A nanobody against a STAS domain-containing protein

The target, a STAS domain-containing protein from Actinomycetota: MGMALVHVTRIGTQVVVRLTGELGDAASAELDRAFDEVRVLASSLVAVDLQDVELVEGAGLDFIARLHACWRVKLLNAPTGLRARLASTG

The starting nanobody, numbered sequentially along its chain: DVQLQESGGGLVQAGGSLRLSCAASGSLLSFAVVGWWRQAPGKEREFVARIIDGVIVALADSVKGRFTISIDSAENTLALQMNRLKPEDTAVYYCFAVGRRVYWGQGTQVTVSS

The two are predicted to dock like this:
């Protein structure tokens, strides 16, 4: 079971969410905390950095869908195949 | 599971107004975010408006000054008042609510004729 880390940073007018590790149901609390932080910080654009993601499933997919529903989302550094899956979530 | 149902769509002349409503099976104020998206034929979904935590309103630039979003807590409905409608506003409008998951309505058609 991989470790999950979600780090939220505001850079200028956009919010960047860096996802690391396995983002599934075990990471639900960390993902909910991150969503609350994004909700406070974001105005229009949220960038999601996927460089260090190992897996996205369950609560991780729900997290991405929640971001897409609320803000314009840019997916950065996504591994092959994952971008298409995450873009269609929601 | 949460169910959302839109109403109020229809055909209207350019310059006219429509009011959309979205009824929810659970309390709308219990959701972190509620709002509206729209999708025109052959186009990707486009953000229209949202309310965060029942009070923080955001609208797409293309509708600012023409559309208003609100929650009627007594009726437990989310409303989108659309004024000075343009043919470009023609789309299926979808209500959404965000809790631990995203819930979507079935959509209501708005058609603006010139």
């Amino acid at each position: 079971m991989g470790m999950a880390l979600v780090h939220v940073t505001r850079i200028g007018t956009q919010v960047v969410v860096r996802l690391t590790g396995e983002l599934g149901d075990a990471a639900s609390a960390e993902l909910d905390r991150a969503f609350d932080e994004v909700r406070v910080l974001a105005s229009s654009l949220v960038a999601v950095d996927l460089q260090d993601v190992e897996l996205v499933e369950g609560a991780g997919l729900d997290f991405i869908a929640r971001l897409h529903a609320c803000w314009r989302v840019k997916l950065l550094n996504a591994p092959t195949g994952l971008r298409a899956r995450l873009a269609s979530t929601g | 599971d949460v169910q959302l149902q839109e109403s109020g769509g229809g055909l209207v002349q350019a310059g006219g107004s429509l009011r959309l409503s979205c009824a929810a099976s659970g309390s709308l104020l219990s959701f972190a975010v509620v709002g509206w998206w729209r999708q025109a034929p052959g186009k990707e979904r486009e953000f229209v408006a949202r309310i965060i935590d029942g009070v923080i309103v955001a609208l797409a630039d293309s509708v600012k000054g023409r559309f208003t979003i609100s929650i009627d807590s007594a009726e437990n409905t989310l409303a989108l008042q659309m004024n000075r409608l343009k043919p470009e506003d023609t789309a299926v409008y979808y209500c959404f609510a965000v809790g631990r998951r995203v819930y979507w309505g079935q959509g209501t058609q708005v058609t603006v004729s010139s």

Nothing here comes from a measurement; every structure and effect is a prediction.

The binder's V102, in CDR3, rests against the target's A65, R66 and A69. Would you expect V102E to help this binder engage the target?

Result: No, it is predicted to hinder engagement severely, and the mutant has no reliable pose. Pressing a charged carboxylate against two alanines probably costs more than the nearby arginine can repay. The starting design remains the current lead.

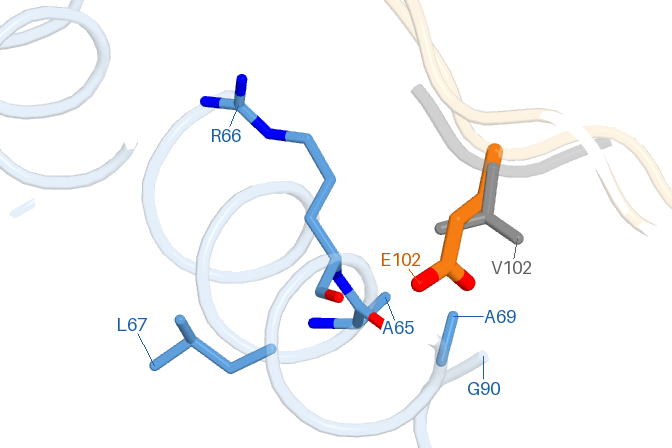
V102E laid onto the earlier pose near target A65, R66 and A69, with the old side chain gray, the new one orange and target residues blue. In every panel, a dashed line is a polar contact in that particular model; the text counts only contacts that most of the models share.

In CDR2, the binder's I52 lies against the target's R39. What happens to binding with I52V?

Result: Predicted binding stays about where it is, and the current lead keeps I52. Valine still meets R39, which suggests that isoleucine's extra carbon adds little.

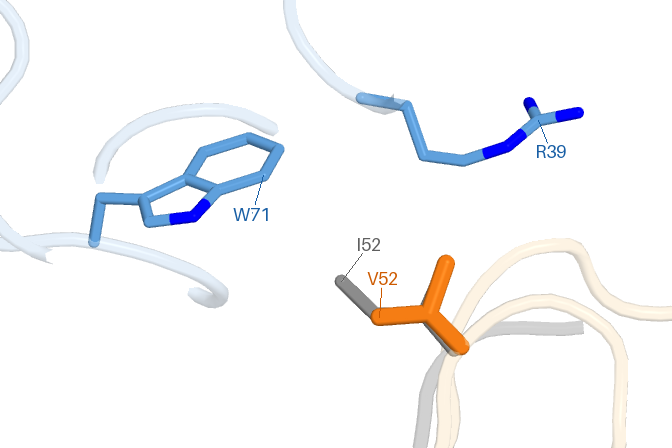
I52V beside target R39 and W71.

The binder's R100, in CDR3, has a hydrogen bond to the target's S28 and a salt bridge to its D32. Would the binder bind better or worse after R100E?

Result: Better, according to the prediction, and this mutant becomes the current lead. Both old contacts go, and the backbone of E100 forms a hydrogen bond with the target's R66. An acid may sit more comfortably near that arginine, letting the loop settle against it.

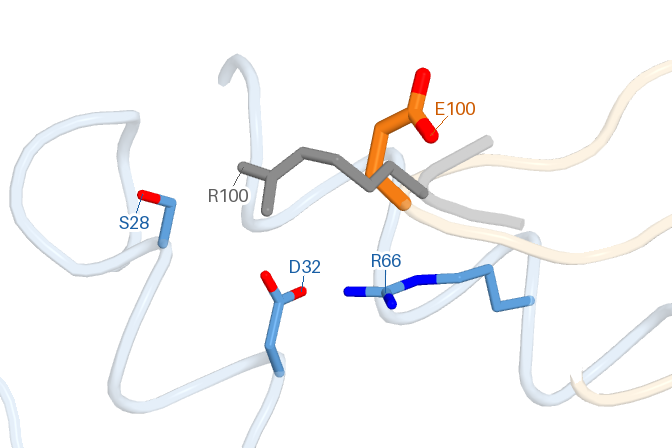
R100E with target S28, D32 and R66.

V98 in the binder's CDR3 nestles among the target's F35, R66 and C70. Would you keep a V98Q mutant or drop it?

Result: Drop it; predicted binding suffers badly, and the complex cannot be modelled with confidence. Glutamine is longer and polar, and probably fits poorly in this largely nonpolar spot.

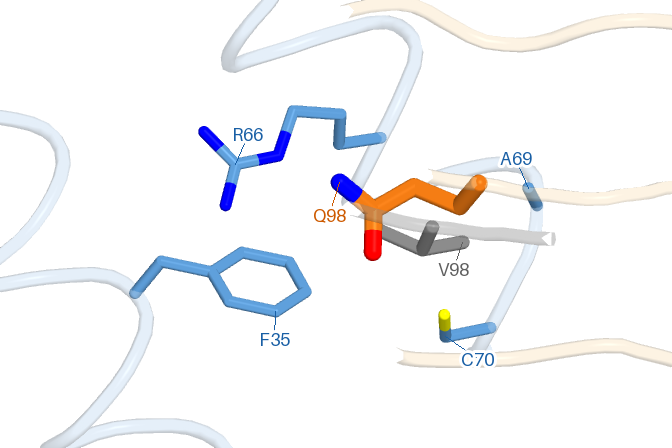
V98Q among target F35, R66, A69 and C70.

Would V102K help engagement, with lysine replacing the binder valine that covers the target's A65, R66 and A69?

Result: No, the modelled loss is large, and no dependable pose emerges. Lysine may be repelled by R66, but glutamate fares badly too, so the shared problem is more likely a long, charged side chain on a patch suited to a compact, nonpolar one.

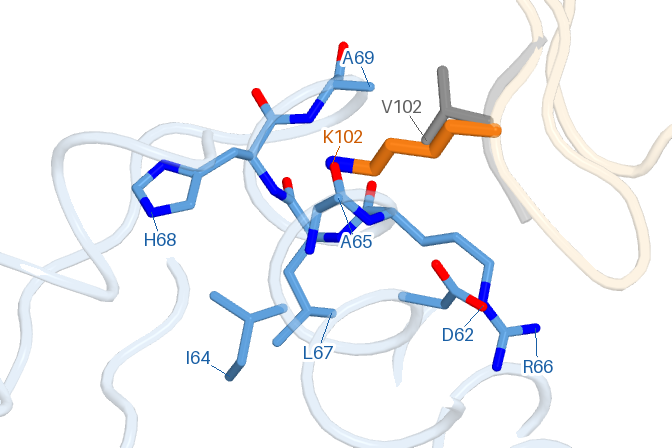
V102K laid onto the earlier pose near target D62, A65, R66 and A69.

The binder's D53, in CDR2, lies against the target's R39 and forms a salt bridge with it. How does binding respond to D53K?

Result: Predicted binding falls sharply, and the placement of the nanobody becomes uncertain. The likely cause is that the replacement removes an attractive charge pair and sets a positive charge beside R39.

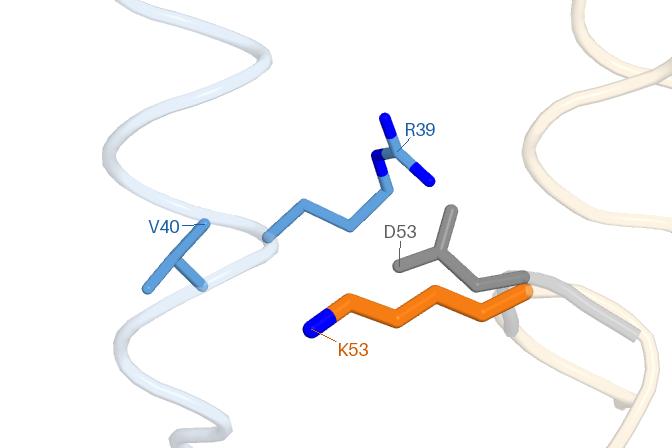
D53K near target R39 and V40.

R101 in the binder's CDR3 leans on the target's D62. Is binding better or worse after R101I?

Result: Worse, the prediction says, so R101 stays. Isoleucine still touches D62, but the neighbouring E100 loses its backbone hydrogen bond to the target's R66. A branched, nonpolar residue may shift the loop, and probably suits an acidic neighbour less well than arginine does.

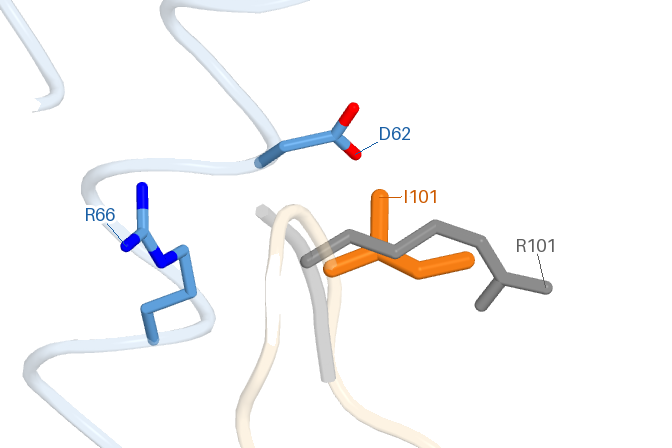
R101I with target D62 and R66.

V98I adds one carbon to the binder valine that contacts the target's F35, R66 and C70. Would you keep this mutant or drop it?

Result: Drop it; computed binding is far poorer, with no trustworthy pose. Isoleucine is nonpolar like valine, so together with V98Q this points to size: the site seems to have no room for more.

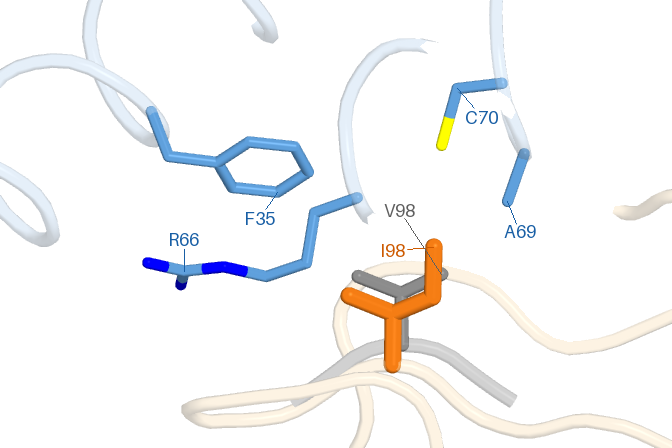
V98I among target F35, R66, A69 and C70.

Would you expect I52L, which rearranges the binder side chain lying on the target's R39, to help engagement?

Result: No, it should hinder engagement in the model, and I52 stays. Leucine only grazes R39. Isoleucine and valine both branch at the first side-chain carbon and both hold this contact, so that shape seems to matter more than bulk.

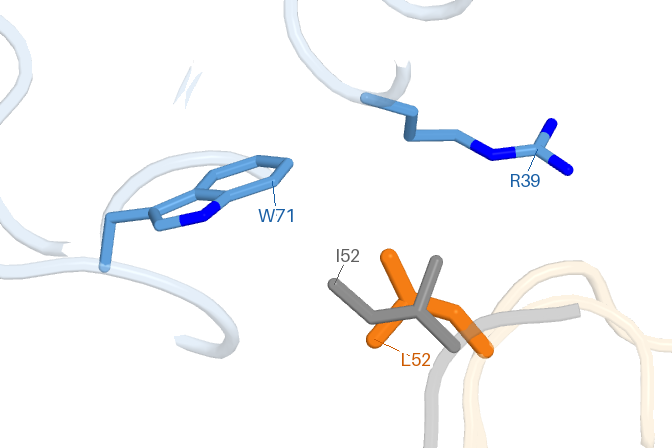
I52L beside target R39 and W71.

What happens to binding if V102M puts methionine where the binder's valine meets the target's A65, R66 and A69?

Result: Binding is predicted to decrease greatly, and no credible pose is found. Methionine is uncharged, so charge alone cannot account for the losses at this position. All three replacements are longer than valine, which suggests a tight fit against the target helix.

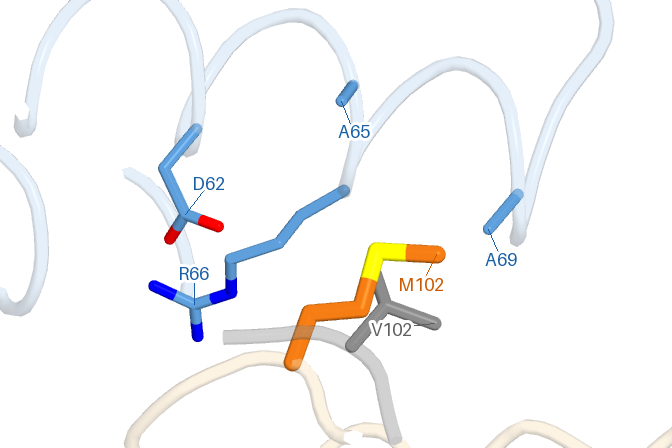
V102M near target D62, A65, R66 and A69.

In CDR1, the binder's A32 touches the target's R39. Would the binder bind better or worse after A32P?

Result: Better, as modelled, and the current lead now carries A32P/R100E. Proline touches the same R39, so no new partner explains the gain. Its ring may stiffen CDR1 in a useful shape or offer the arginine a little more nonpolar surface.

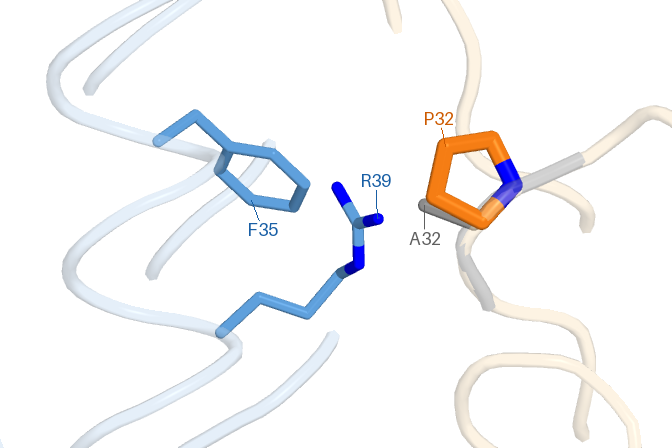
A32P with target F35 and R39.

The binder's E100 uses its backbone to hydrogen-bond with the target's R66. Would you keep or drop E100R, which restores the original residue alongside P32?

Result: Drop it; predicted binding suffers. The arginine merely brushes the target's D62 and R66, without the backbone bond or its former salt bridge. Glutamate is thus favored with either alanine or proline at binder position 32, possibly because it avoids like charges near R66.

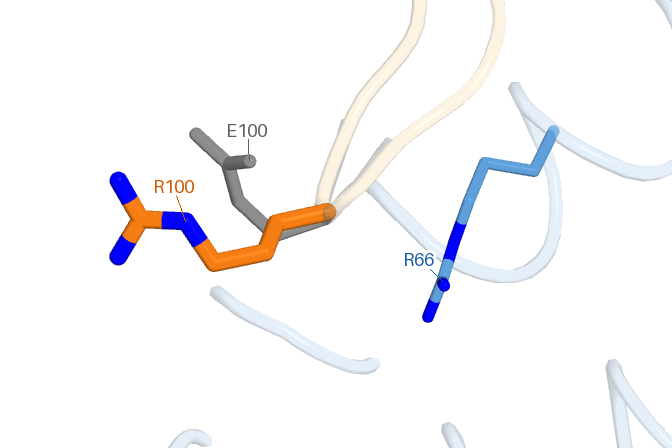
E100R next to target R66.

Would D53Y help the binder engage, with tyrosine replacing the aspartate that pairs with the target's R39?

Result: No, engagement is expected to be much weaker, and the pose is unresolved. An aromatic ring can stack on arginine, but here that apparently cannot replace the salt bridge, and the ring may also be too bulky.

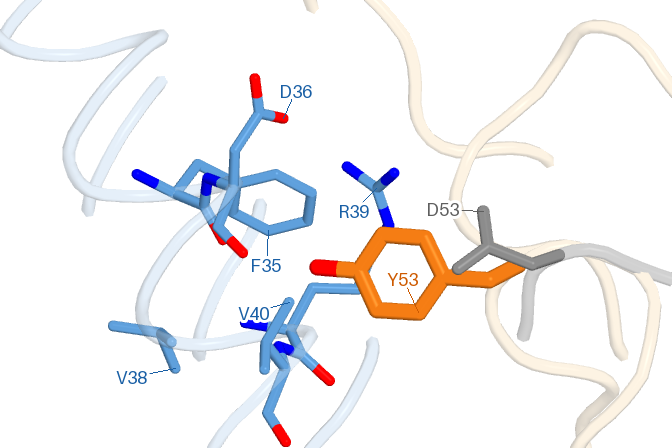
D53Y laid onto the earlier pose near target F35, D36, R39 and V40.

The binder's P32 sits against the target's R39. What does P32D do to binding?

Result: Computed binding drops steeply, with no convincing pose. Although an acid beside arginine sounds attractive, alanine and proline both do far better. This position probably needs a small nonpolar residue, and a carboxylate may be costly to bury so near the target's F35.

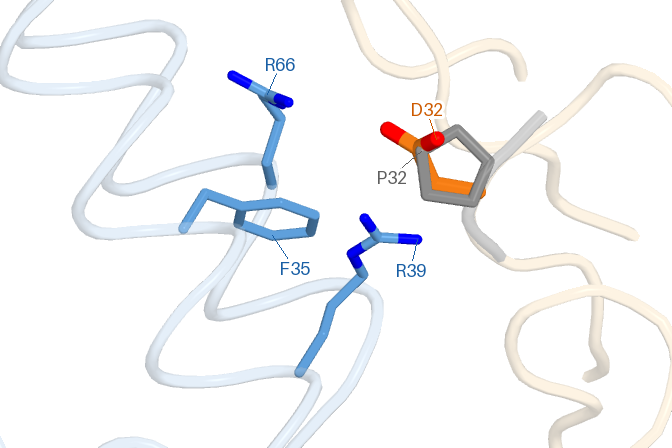
P32D among target F35, R39 and R66.

D53N keeps the shape of the binder aspartate bridging to the target's R39 but removes its charge. Better or worse?

Result: Much worse, by prediction. Asparagine still makes a hydrogen bond to R39, but the salt bridge is gone. With lysine and tyrosine also far poorer, this close substitute is the best evidence that the negative charge itself matters.

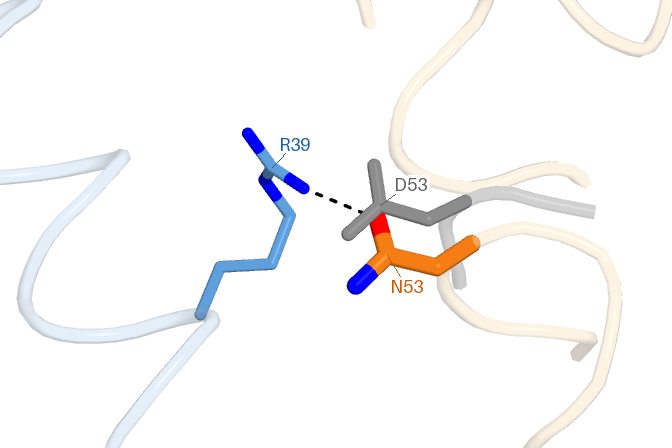
D53N facing target R39.

The binder's R50, in CDR2, hydrogen-bonds to the backbone of the target's S43 and C70 and also rests on C70. Would you keep R50D or drop it?

Result: Drop it; modelled binding suffers heavily, and the nanobody has no well-defined placement. Aspartate is probably too short to span the gap, and it cannot donate hydrogen bonds to backbone carbonyls as arginine can.

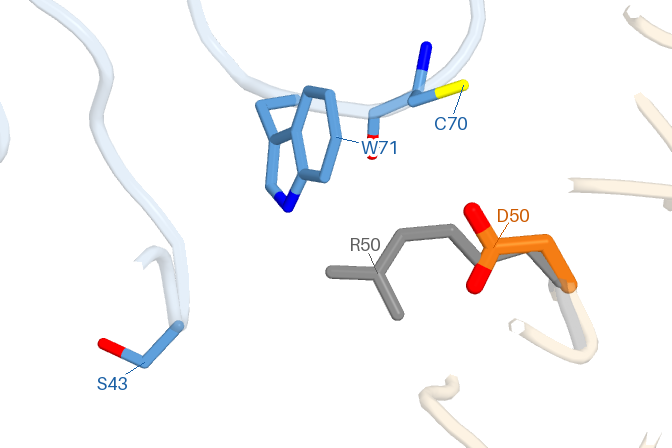
R50D laid onto the earlier pose near target S43, C70 and W71.

G99 in the binder's CDR3 has a backbone hydrogen bond to the target's R66. Would you expect G99M to help engagement?

Result: Yes, it is predicted to help, and G99M joins the current lead. The backbone bond persists, methionine gains no target contact, and the binder's R50 stops packing against the target's C70. The contacts do not explain the gain, though replacing a flexible glycine may steady the loop.

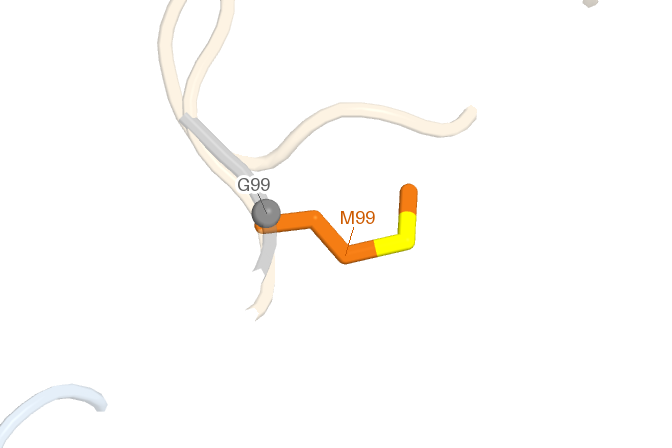
G99M, with no target residue close enough to be drawn.

F96 in the binder's CDR3 lies on the target's A69. What happens to binding with F96I?

Result: Predicted binding decreases a great deal, so F96 stays. Isoleucine hardly reaches A69, and although the binder's R50 and V98 both pick up packing against the target's C70, that does not compensate. The broad ring seems necessary to fill the space over the small alanine.

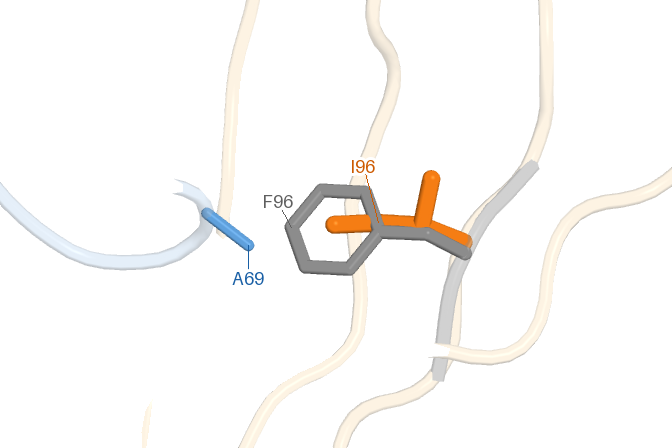
F96I beside target A69.

The best design overall is A32P/G99M/R100E, predicted to bind far better than the start and modelled with a confident interface: DVQLQESGGGLVQAGGSLRLSCAASGSLLSFPVVGWWRQAPGKEREFVARIIDGVIVALADSVKGRFTISIDSAENTLALQMNRLKPEDTAVYYCFAVMERVYWGQGTQVTVSS

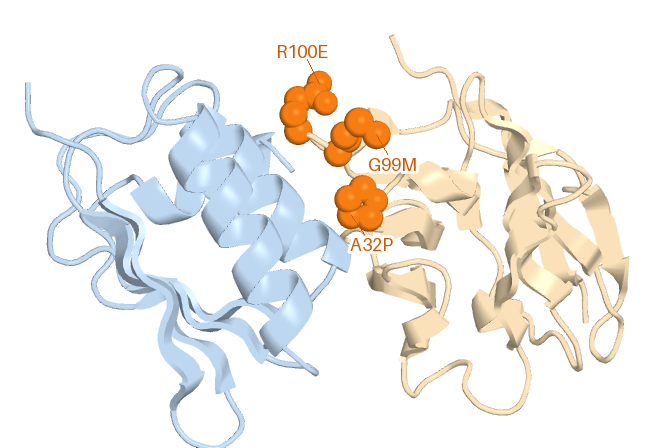
The whole final complex, with the target pale blue, the binder pale orange and the side chains that differ from the start as orange spheres.

So what does this target want from a binder? The predictions favor a close, nonpolar fit over the helical surface formed by its F35, A65, R66, A69 and C70. On the binder, that means valine at 98 and 102, where every larger replacement tried does much worse, and phenylalanine at 96. The binder's V33 and W37 also contact this surface, and its R45 bonds to the backbone of the target's G90, though none of these three is tested.

Around the target's R39, the predictions favor a negative charge at binder position 53, isoleucine or valine at 52, and proline at 32, ahead of alanine. They also favor arginine at binder position 50, to reach the backbone of the target's C70, and at 101, beside the target's D62. Binder positions 99 and 100 hold the target's R66 through their backbone, and do better as methionine and glutamate than as glycine and arginine.

The binder changes to avoid, on these predictions, are extra bulk at 98 or 102, loss of the charge at 53, aspartate at 32 or 50, leucine at 52, and isoleucine at 96 or 101. A nearby target arginine is not reason enough to add an acid: one is favored at 53 and 100, but strongly disfavored at 32 and 102, where the binder appears to rely on nonpolar packing.